Student: The target is a GNAT family acetyltransferase from Dickeya: MMERLSHHNMIEYYQQHALFWDSERHHEILTTNDTTTIYYNDEIIGFFCLKTDINASFCWIKDLQLYPEWRNYGIGKWVLETIESTCRQQHLCWLRLCVFINSPALALYYRHGFVLVDENTGILRLEKQLSSSCPVNRQEK

The starting binder is a nanobody: QVQLQESGGGLVQAGGSLRLSCAVSGISVSTSVMYWYRQAPGKQRELVAIILSSGQASYADSAKGRFTISRDNTKNTVYLQMDNLKPEDTAVYYCNAFRRRVHYWGQGTQVTVSS

Backbone model:
Amino acid sequence: MMERLSHHNMIEYYQQHALFWDSERHHEILTTNDTTTIYYNDEIIGFFCLKTDINASFCWIKDLQLYPEWRNYGIGKWVLETIESTCRQQHLCWLRLCVFINSPALALYYRHGFVLVDENTGILRLEKQLSSSCPVNRQEK
Amino acid sequence: QVQLQESGGGLVQAGGSLRLSCAVSGISVSTSVMYWYRQAPGKQRELVAIILSSGQASYADSAKGRFTISRDNTKNTVYLQMDNLKPEDTAVYYCNAFRRRVHYWGQGTQVTVSS
């Protein structure tokens, strides 16, 4: 279901980056984290999956998918702002994600204040500081 | 000690071309992630193009098919070739380098496209 939507949207990117899609691993991520269905007028249009670590004060967007027919309507922006608002209400300092360099969502993330903190083989790790009073949480990998 | 110096901006008529250069010192473009951003008056800074150390590049939708990011590792310089320019491309263009978890910014170069 959700894994199939993610596979459908992402498989070409995985192939372009010489990555293997592991459906069982992806199902585990979606079922062990906080996964939310996105609705518009009672129609399912996508989902997102969050991993929150209160002690380390971060939220990781593990997956965010819309059905193809619902793209380019500003929904991605609305979802991202909703996630950010939720994280601020939980007093989390960091919002994180990974994105492929050739993803159409990259410009959206940069417009919303995400910055590059790591890159490997065309996969960009992006991070946004949600509060001006948060300590700098940098670790080299 | 790390410096990025943009050049090549100017005034051009719609449909014209410009080539921007970003001369880099203090770090190597060959091992950095390189960006072009732009900022029009009263608007947020936006991504235009990115090129990874591997040479893989990506573009914002507004730039696809018209702009090309490239680099010359021997000159330690990154370029943005801008073709078929439109008035909405008018902005200050900024070079950015990412290396070892640090972002470095240039001062910007003005591009003005007249109708």
């Amino acid at each position: 279901m959700m894994e199939r939507l993610s596979h459908h949207n992402m498989i070409e990117y995985y192939q372009q980056h010489a990555l293997f899609w592991d459906s069982e691993r992806h199902h585990e991520i979606l079922t062990t984290n906080d996964t939310t269905t996105i609705y518009y007028n009672d129609e399912i249009i996508g989902f997102f999956c969050l991993k929150t670590d209160i002690n380390a004060s971060f939220c990781w967007i593990k997956d965010l998918q819309l059905y193809p027919e619902w793209r380019n309507y500003g929904i991605g922006k609305w979802v991202l702002e909703t996630i950010e608002s939720t994280c601020r209400q939980q007093h989390l300092c960091w919002l994180r994600l990974c994105v492929f360099i050739n993803s159409p969502a990259l410009a959206l993330y940069y417009r919303h204040g995400f910055v590059l903190v790591d890159e490997n083989t065309g996969i960009l790790r992006l991070e946004k500081q949600l509060s001006s009073s948060c300590p700098v949480n940098r670790q080299e990998k | 000690q790390v410096q990025l110096q943009e050049s090549g901006g100017g005034l051009v008529q719609a449909g014209g071309s410009l080539r921007l250069s970003c001369a880099v010192s203090g770090i190597s473009v060959s091992t950095s992630v390189m960006y072009w951003y732009r900022q029009a008056p009263g608007k947020q800074r936006e991504l235009v193009a990115i090129i990874l150390s591997s040479g893989q590049a990506s573009y914002a939708d507004s730039a696809k098919g018209r702009f090309t990011i490239s680099r010359d590792n021997t000159k330690n310089t990154v370029y943005l070739q801008m073709d078929n320019l439109k008035p909405e491309d008018t902005a200050v263009y900024y070079c950015n380098a990412f290396r070892r978890r640090v972002h470095y910014w240039g001062q910007g170069t003005q591009v003005t496209v007249s109708s």

Where do they meet?

Tutor: Target Ile101, in a loop, is surrounded by the binder's CDR2. Helical Leu106 and Tyr110 on the target meet the framework, with CDR1 also reaching Tyr110, and CDR3 lies along the target strand spanning Val115 to Glu119. Numbering is sequential along each chain, with no antibody scheme. All structures and outcomes here are computed predictions, not measurements. Each design modifies the template, meaning the best binder so far.

Student: Binder Leu52, in CDR2, rests against target Ile101, Glu119 and Gly122. With Leu52→Tyr, does the binder hold on any differently?

Tutor: Yes, it is predicted to lose much of its hold, so the template stays. No reliable binding arrangement emerges; perhaps the ring is too bulky here.

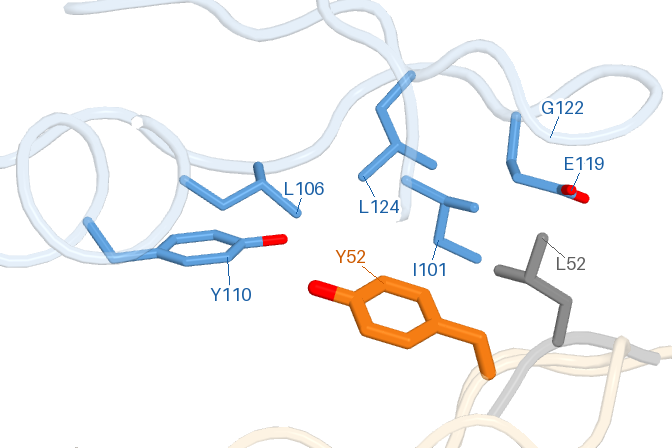
Leu52→Tyr, old side chain gray and new orange, with target residues including Ile101, Glu119 and Gly122 in blue. In every panel, a dashed line is a polar contact in that particular model; the text goes by what most predictions agree on, which may be fewer bonds.

Student: Ile50, also in CDR2, touches target Ile101. Would Ile50→Phe bind less well than the template?

Tutor: Yes, far less well in the prediction, and its placement becomes uncertain. Both side chains are hydrophobic, so size or shape is the likelier problem.

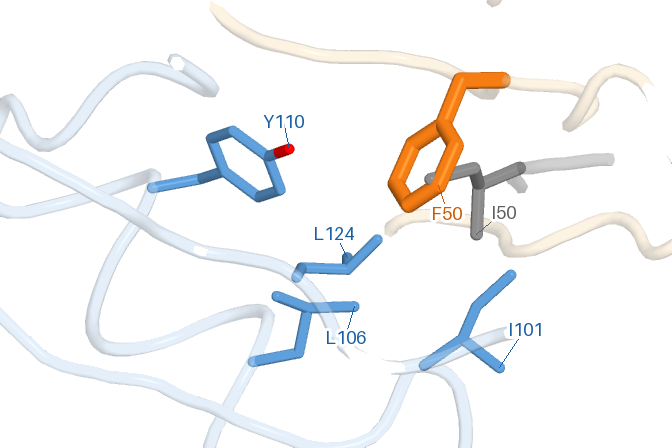
Ile50→Phe, with target Ile101, Leu106, Tyr110 and Leu124.

Student: Binder Ala57 grazes target Ile101, while binder Ser58 lies against it and hydrogen-bonds to its backbone. CDR3's His103 bonds to the backbone of target Leu116. Is Ala57→Thr/Ser58→Thr/His103→Asn a weaker or stronger partner?

Tutor: Much weaker, by prediction, with no dependable docking. Disturbed hydrogen bonds could explain that, but no single replacement can be blamed.

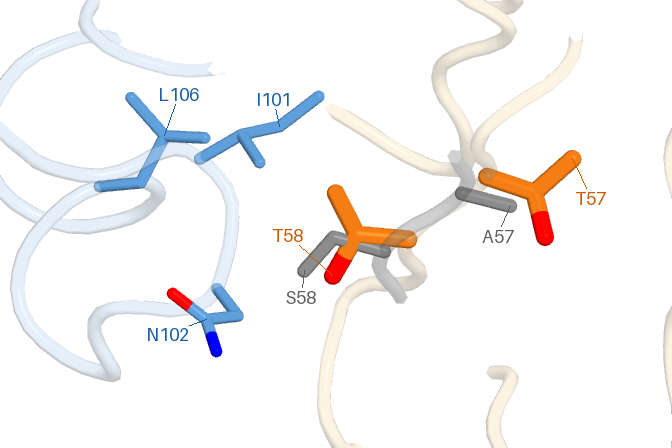
Ala57→Thr/Ser58→Thr, with target Ile101, Asn102 and Leu106.

Student: CDR1's Tyr35 hydrogen-bonds to target Tyr110 and contacts both it and Leu116; binder Ile50 and Leu52 share target Ile101. Does Tyr35→Thr/Ile50→Val/Leu52→Lys bind less well?

Tutor: Yes, computed binding is far poorer, and the contacts are unresolved. Shrinking two side chains may leave gaps, while lysine brings a charge beside a hydrophobic surface.

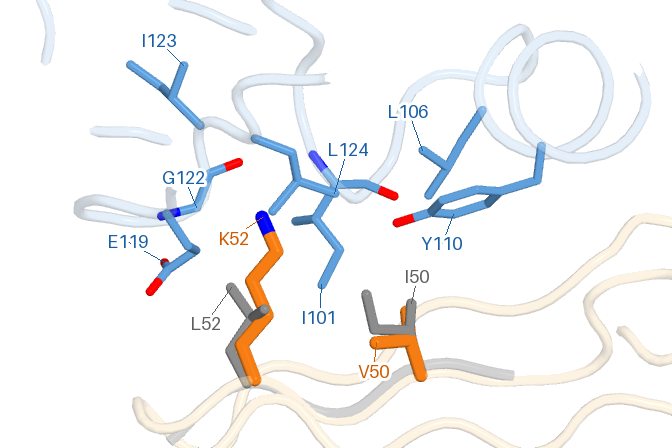
Ile50→Val/Leu52→Lys laid onto the template's pose, with target Ile101, Tyr110 and Glu119.

Student: Does Leu52→Ile damage the interface, given that leucine's contacts with target Ile101, Glu119 and Gly122?

Tutor: No, it is predicted to benefit binding, and this becomes the template. Ile52 keeps target Ile101 and Glu119 but loses Gly122, and framework Gln44 gains a hydrogen bond to the backbone of target Arg111. Isoleucine has the same size but branches earlier, which may seat the binder better.

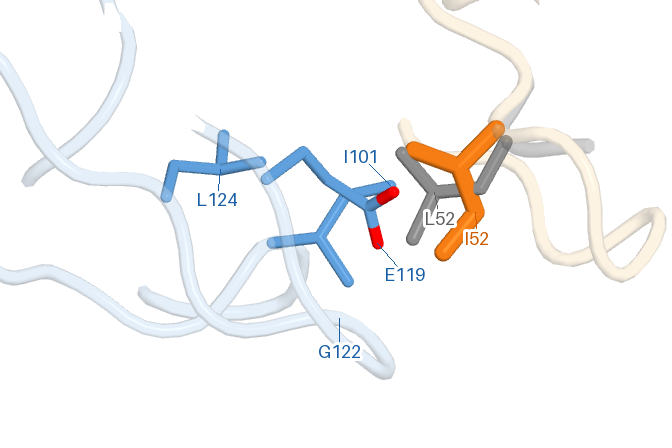
Leu52→Ile, with target Ile101, Glu119, Gly122 and Leu124.

Student: Binder His103 still hydrogen-bonds to the backbone of target Leu116. Does His103→Leu change the binder's hold?

Tutor: Yes, the modelled hold drops sharply, leaving no trustworthy complex. Leucine's side chain cannot form hydrogen bonds, which suggests that this link to the strand matters.

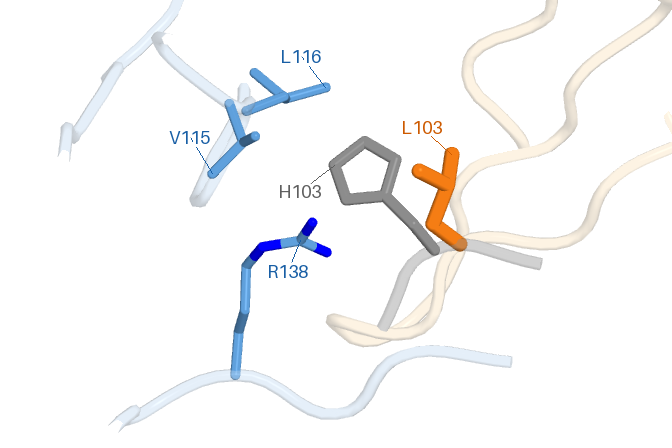
His103→Leu, with target Val115, Leu116 and Arg138.

Student: CDR1's Val33 touches target Leu116 and Glu119. Binder Ser58 bonds to the backbone of target Ile101, and CDR3's Arg101 to that of target Val117. Would Val33→Phe/Ser58→Asp/Arg101→Ser bind less well?

Tutor: Yes, it is expected to bind far less well, with no clear position on the target. Crowding at 33, lost hydrogen bonds or added negative charge could each contribute.

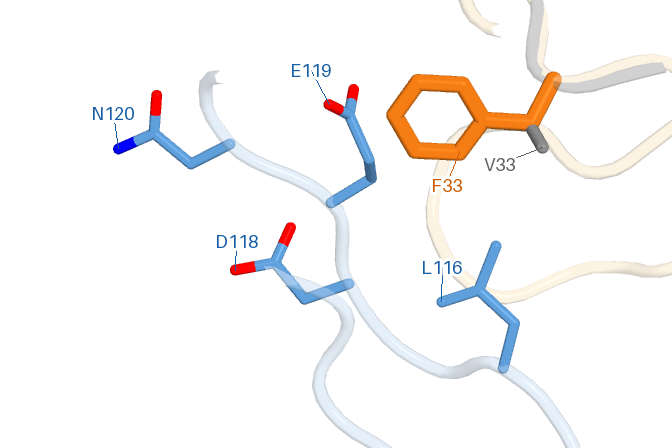
Val33→Phe laid onto the template's pose, with target Leu116, Asp118 and Glu119.

Student: Arg101→Asp replaces only the binder residue bonded to target Val117. Is that a weaker or stronger partner?

Tutor: Weaker, it appears from the prediction. Asp101 merely brushes Val117, and the hydrogen bond is gone. Aspartate is probably too short, and target Asp118, the arginine's salt-bridge partner in the starting design, may repel it.

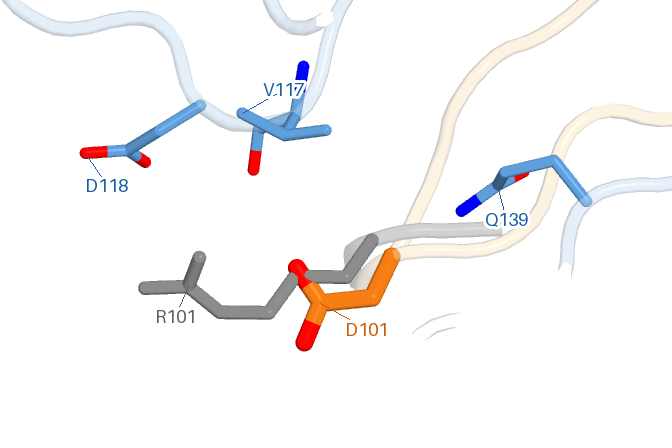
Arg101→Asp, with target Val117, Asp118 and Gln139.

Student: Arg101→Trp puts a large ring at that same contact with target Val117. Does it bind less well than the template?

Tutor: Yes, predicted binding falls steeply, and no convincing complex forms. A rigid ring presumably cannot stand in for arginine's flexible reach and positive charge.

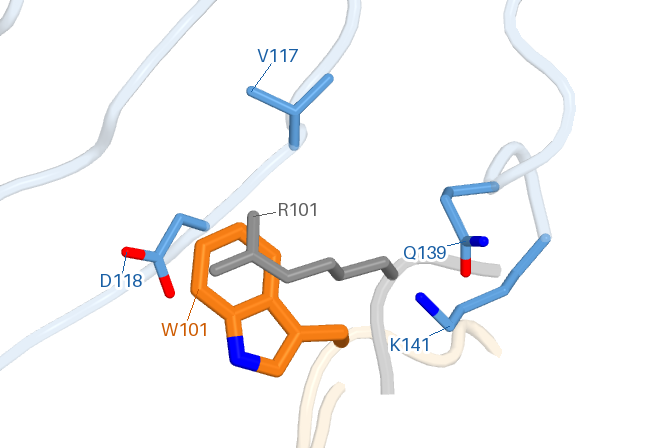
Arg101→Trp, with target Val117, Asp118, Gln139 and Lys141.

Student: Binder Tyr35 touches and hydrogen-bonds to target Tyr110, binder Gln56 leans on target Ile101, and neighbouring Ala57 now has no steady contact. Does Tyr35→His/Gln56→Met/Ala57→Thr harm the interface?

Tutor: No, binding is predicted to benefit greatly, and all three enter the template. His35 preserves both interactions with Tyr110, Met56 reaches target His17 as well as Ile101, and Thr57 skims Ile101. Binder Tyr37 and His103 gain contacts with target Tyr110 and Val115, respectively. Methionine's flexible, nonpolar chain may suit this patch, but the credit belongs to the set.

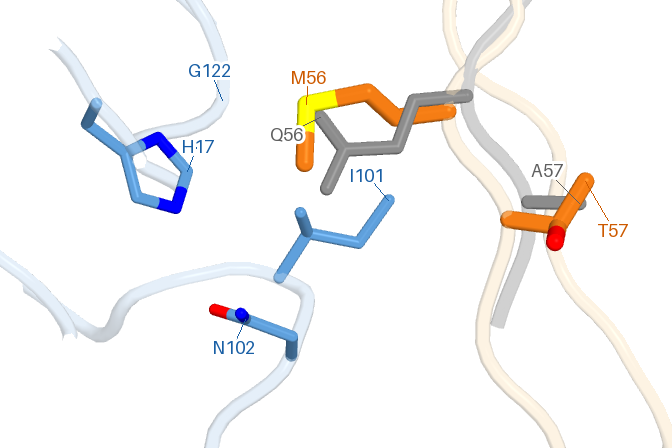
Gln56→Met/Ala57→Thr, with target His17, Ile101 and Asn102.

Student: Binder Thr57 skims target Ile101. In CDR3, Phe98 covers target Leu116, Val117 and Asp118, while His103 touches target Val115 and bonds to Leu116. With Thr57→Tyr/Phe98→Met/His103→Trp, is the hold any different?

Tutor: Yes, the computed hold is much weaker. Tyr57 still only skims Ile101, Met98 loses Val117, and Trp103 rests on Val115 and Leu116 without the backbone hydrogen bond. Those losses seem to outweigh new contacts from binder Leu47, Ser53 and Val102 to target Leu106, Glu119 and Gln139, respectively.

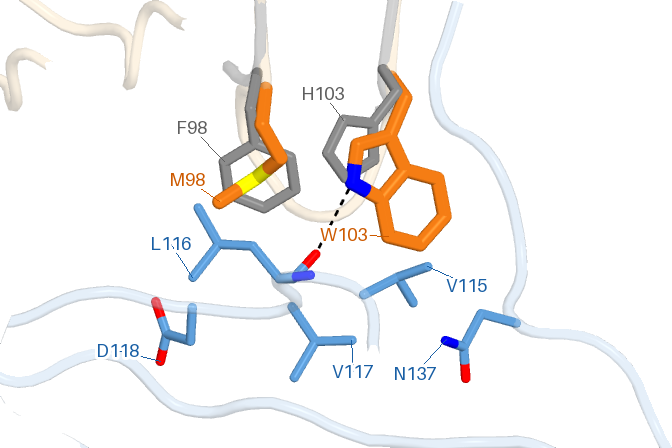
Phe98→Met/His103→Trp, with target Val115, Leu116, Val117 and Asp118.

Student: Binder Ser58 sits against target Ile101 and bonds to its backbone. Would Ser58→Asn bind less well?

Tutor: No, it is predicted to bind better, and it becomes the template. Asn58 hydrogen-bonds to the backbones of target Ile101 and Ser103 and contacts Ile101 and Leu106; binder Met56 also gains target Asn102. The longer side chain, with an amide that both donates and accepts hydrogen bonds, plausibly bridges this loop better.

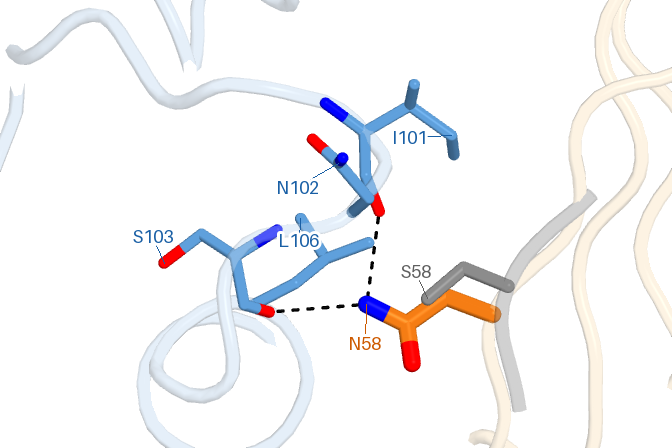
Ser58→Asn, with target Ile101, Asn102, Ser103 and Leu106.

Student: Binder Met56 now touches target His17, Ile101 and Asn102. Is Met56→Asn a weaker or stronger partner?

Tutor: Apparently neither: predicted binding is about the same, and the template keeps methionine. Asn56 retains only Ile101, so the other contacts may contribute little.

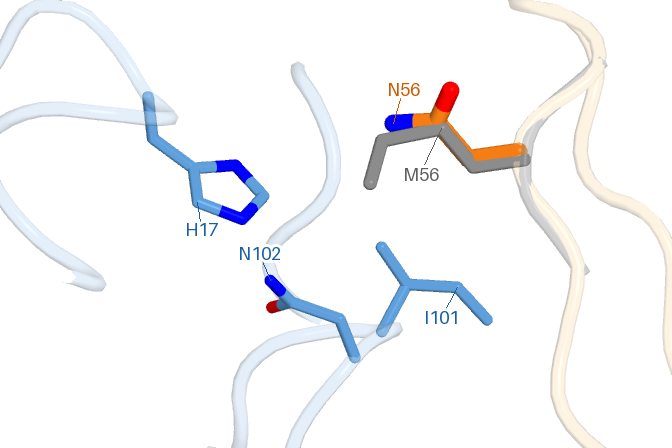
Met56→Asn, with target His17, Ile101 and Asn102.

Student: Binder Ile52 lies against target Ile101 and Glu119. Does Ile52→Arg bind less well?

Tutor: Yes, far less well as modelled, with no reliable placement. Although arginine could in principle pair with Glu119, this spot seems to need a compact hydrophobic residue, consistent with the tyrosine and lysine designs.

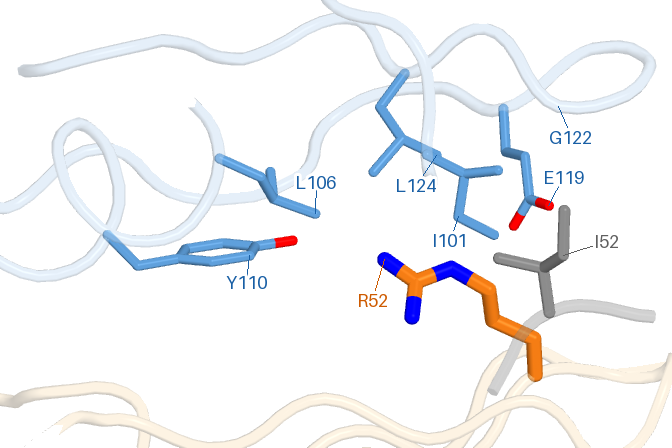
Ile52→Arg, with target Ile101, Glu119 and Gly122.

Student: Binder Met56 contacts target His17, Ile101 and Asn102, while binder Asn58 and His103 hydrogen-bond to the target's loop and strand. Does Met56→Leu/Asn58→Leu/His103→Leu damage the interface?

Tutor: Yes, binding is expected to suffer badly, and the new contacts cannot be trusted. His103→Leu is already very harmful alone in an earlier template, so it may suffice; losing the amide at 58 could add to it.

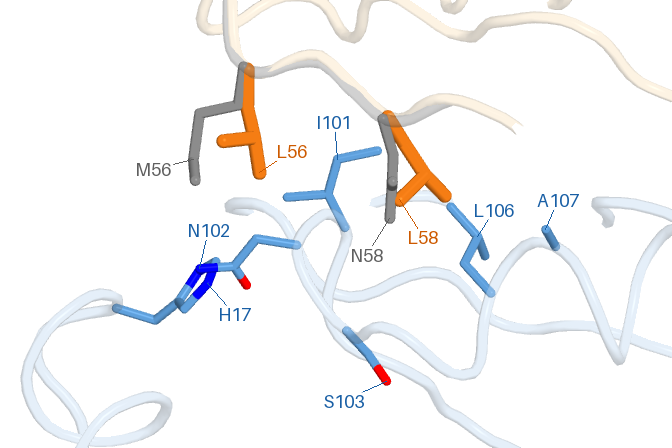
Met56→Leu/Asn58→Leu laid onto the template's pose, with target His17, Ile101, Ser103 and Leu106.

Student: Binder Ile52 and Met56 both touch target Ile101, and binder Phe98 covers target Leu116 through Asp118. Does Ile52→Arg/Met56→Asn/Phe98→Leu alter the hold?

Tutor: Yes, much of the predicted hold is lost, with no settled arrangement. Arg52 is the likely cause, since it is harmful alone whereas Asn56 is tolerated. The effect of Leu98 cannot be separated out.

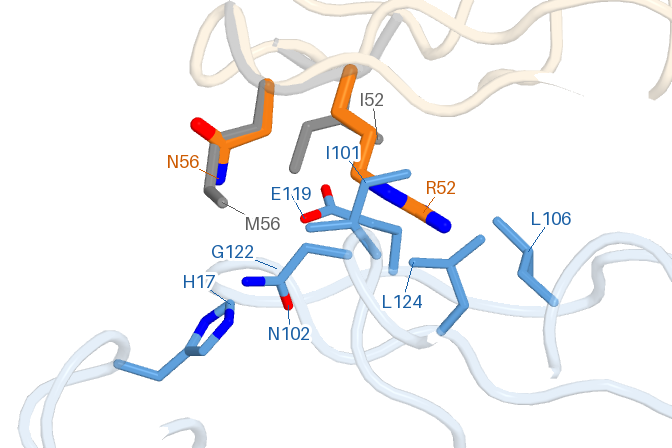
Ile52→Arg/Met56→Asn laid onto the template's pose, with target His17, Ile101 and Glu119.

Student: CDR2's Ser53 makes only glancing contact with target Glu119. Would Ser53→Glu bind less well?

Tutor: No, about as well by prediction, so the template stays. Glu53 also hardly meets Glu119, perhaps leaving the like charges room to avoid each other. Binder Arg101 gains a salt bridge with target Asp118, without evident benefit.

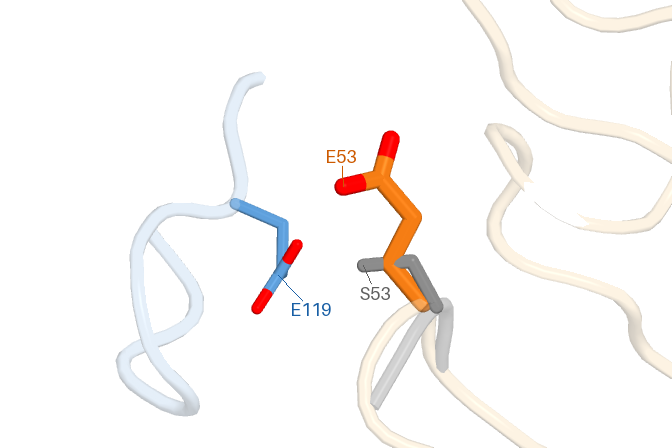
Ser53→Glu, with target Glu119.

Student: Which design is best overall?

Tutor: The one carrying Tyr35→His/Leu52→Ile/Gln56→Met/Ala57→Thr/Ser58→Asn, which has a confidently modelled interface and is predicted to bind far better than the start: QVQLQESGGGLVQAGGSLRLSCAVSGISVSTSVMHWYRQAPGKQRELVAIIISSGMTNYADSAKGRFTISRDNTKNTVYLQMDNLKPEDTAVYYCNAFRRRVHYWGQGTQVTVSS

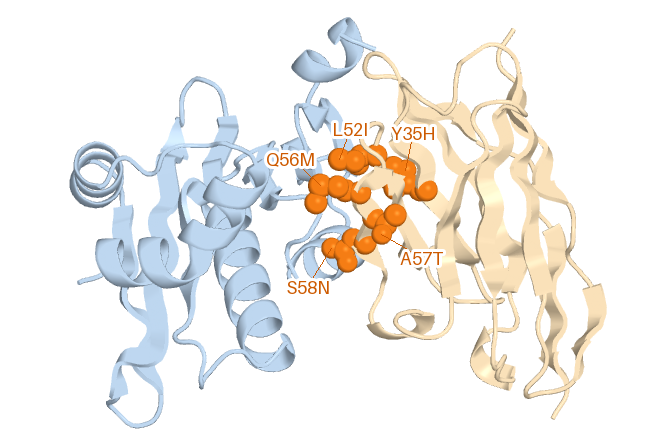
The final complex, target pale blue and binder pale orange, with side chains that differ from the start as orange spheres.

Student: So what does this target want from a binder?

Tutor: Around target Ile101, the predictions favor compact hydrophobic residues, with isoleucine at binder positions 50 and 52, plus asparagine at 58 to bond to the loop backbone. At target Tyr110, they favor a hydrogen-bonding ring at binder 35, supported by framework Tyr37 and Leu47.

Along the target strand, they favor keeping binder Val33 and Phe98 for packing and His103 for its backbone hydrogen bond, though 33 and 98 are only changed in combinations. Binder 101 does best as arginine, which pairs with target Glu140 in the final complex. Binder 56 accepts methionine or asparagine, and 53 serine or glutamate.

The predictions argue against aromatic bulk at binder 50 or 52, long positive side chains at 52, aspartate or tryptophan at 101, and giving up the hydrogen bond at 103.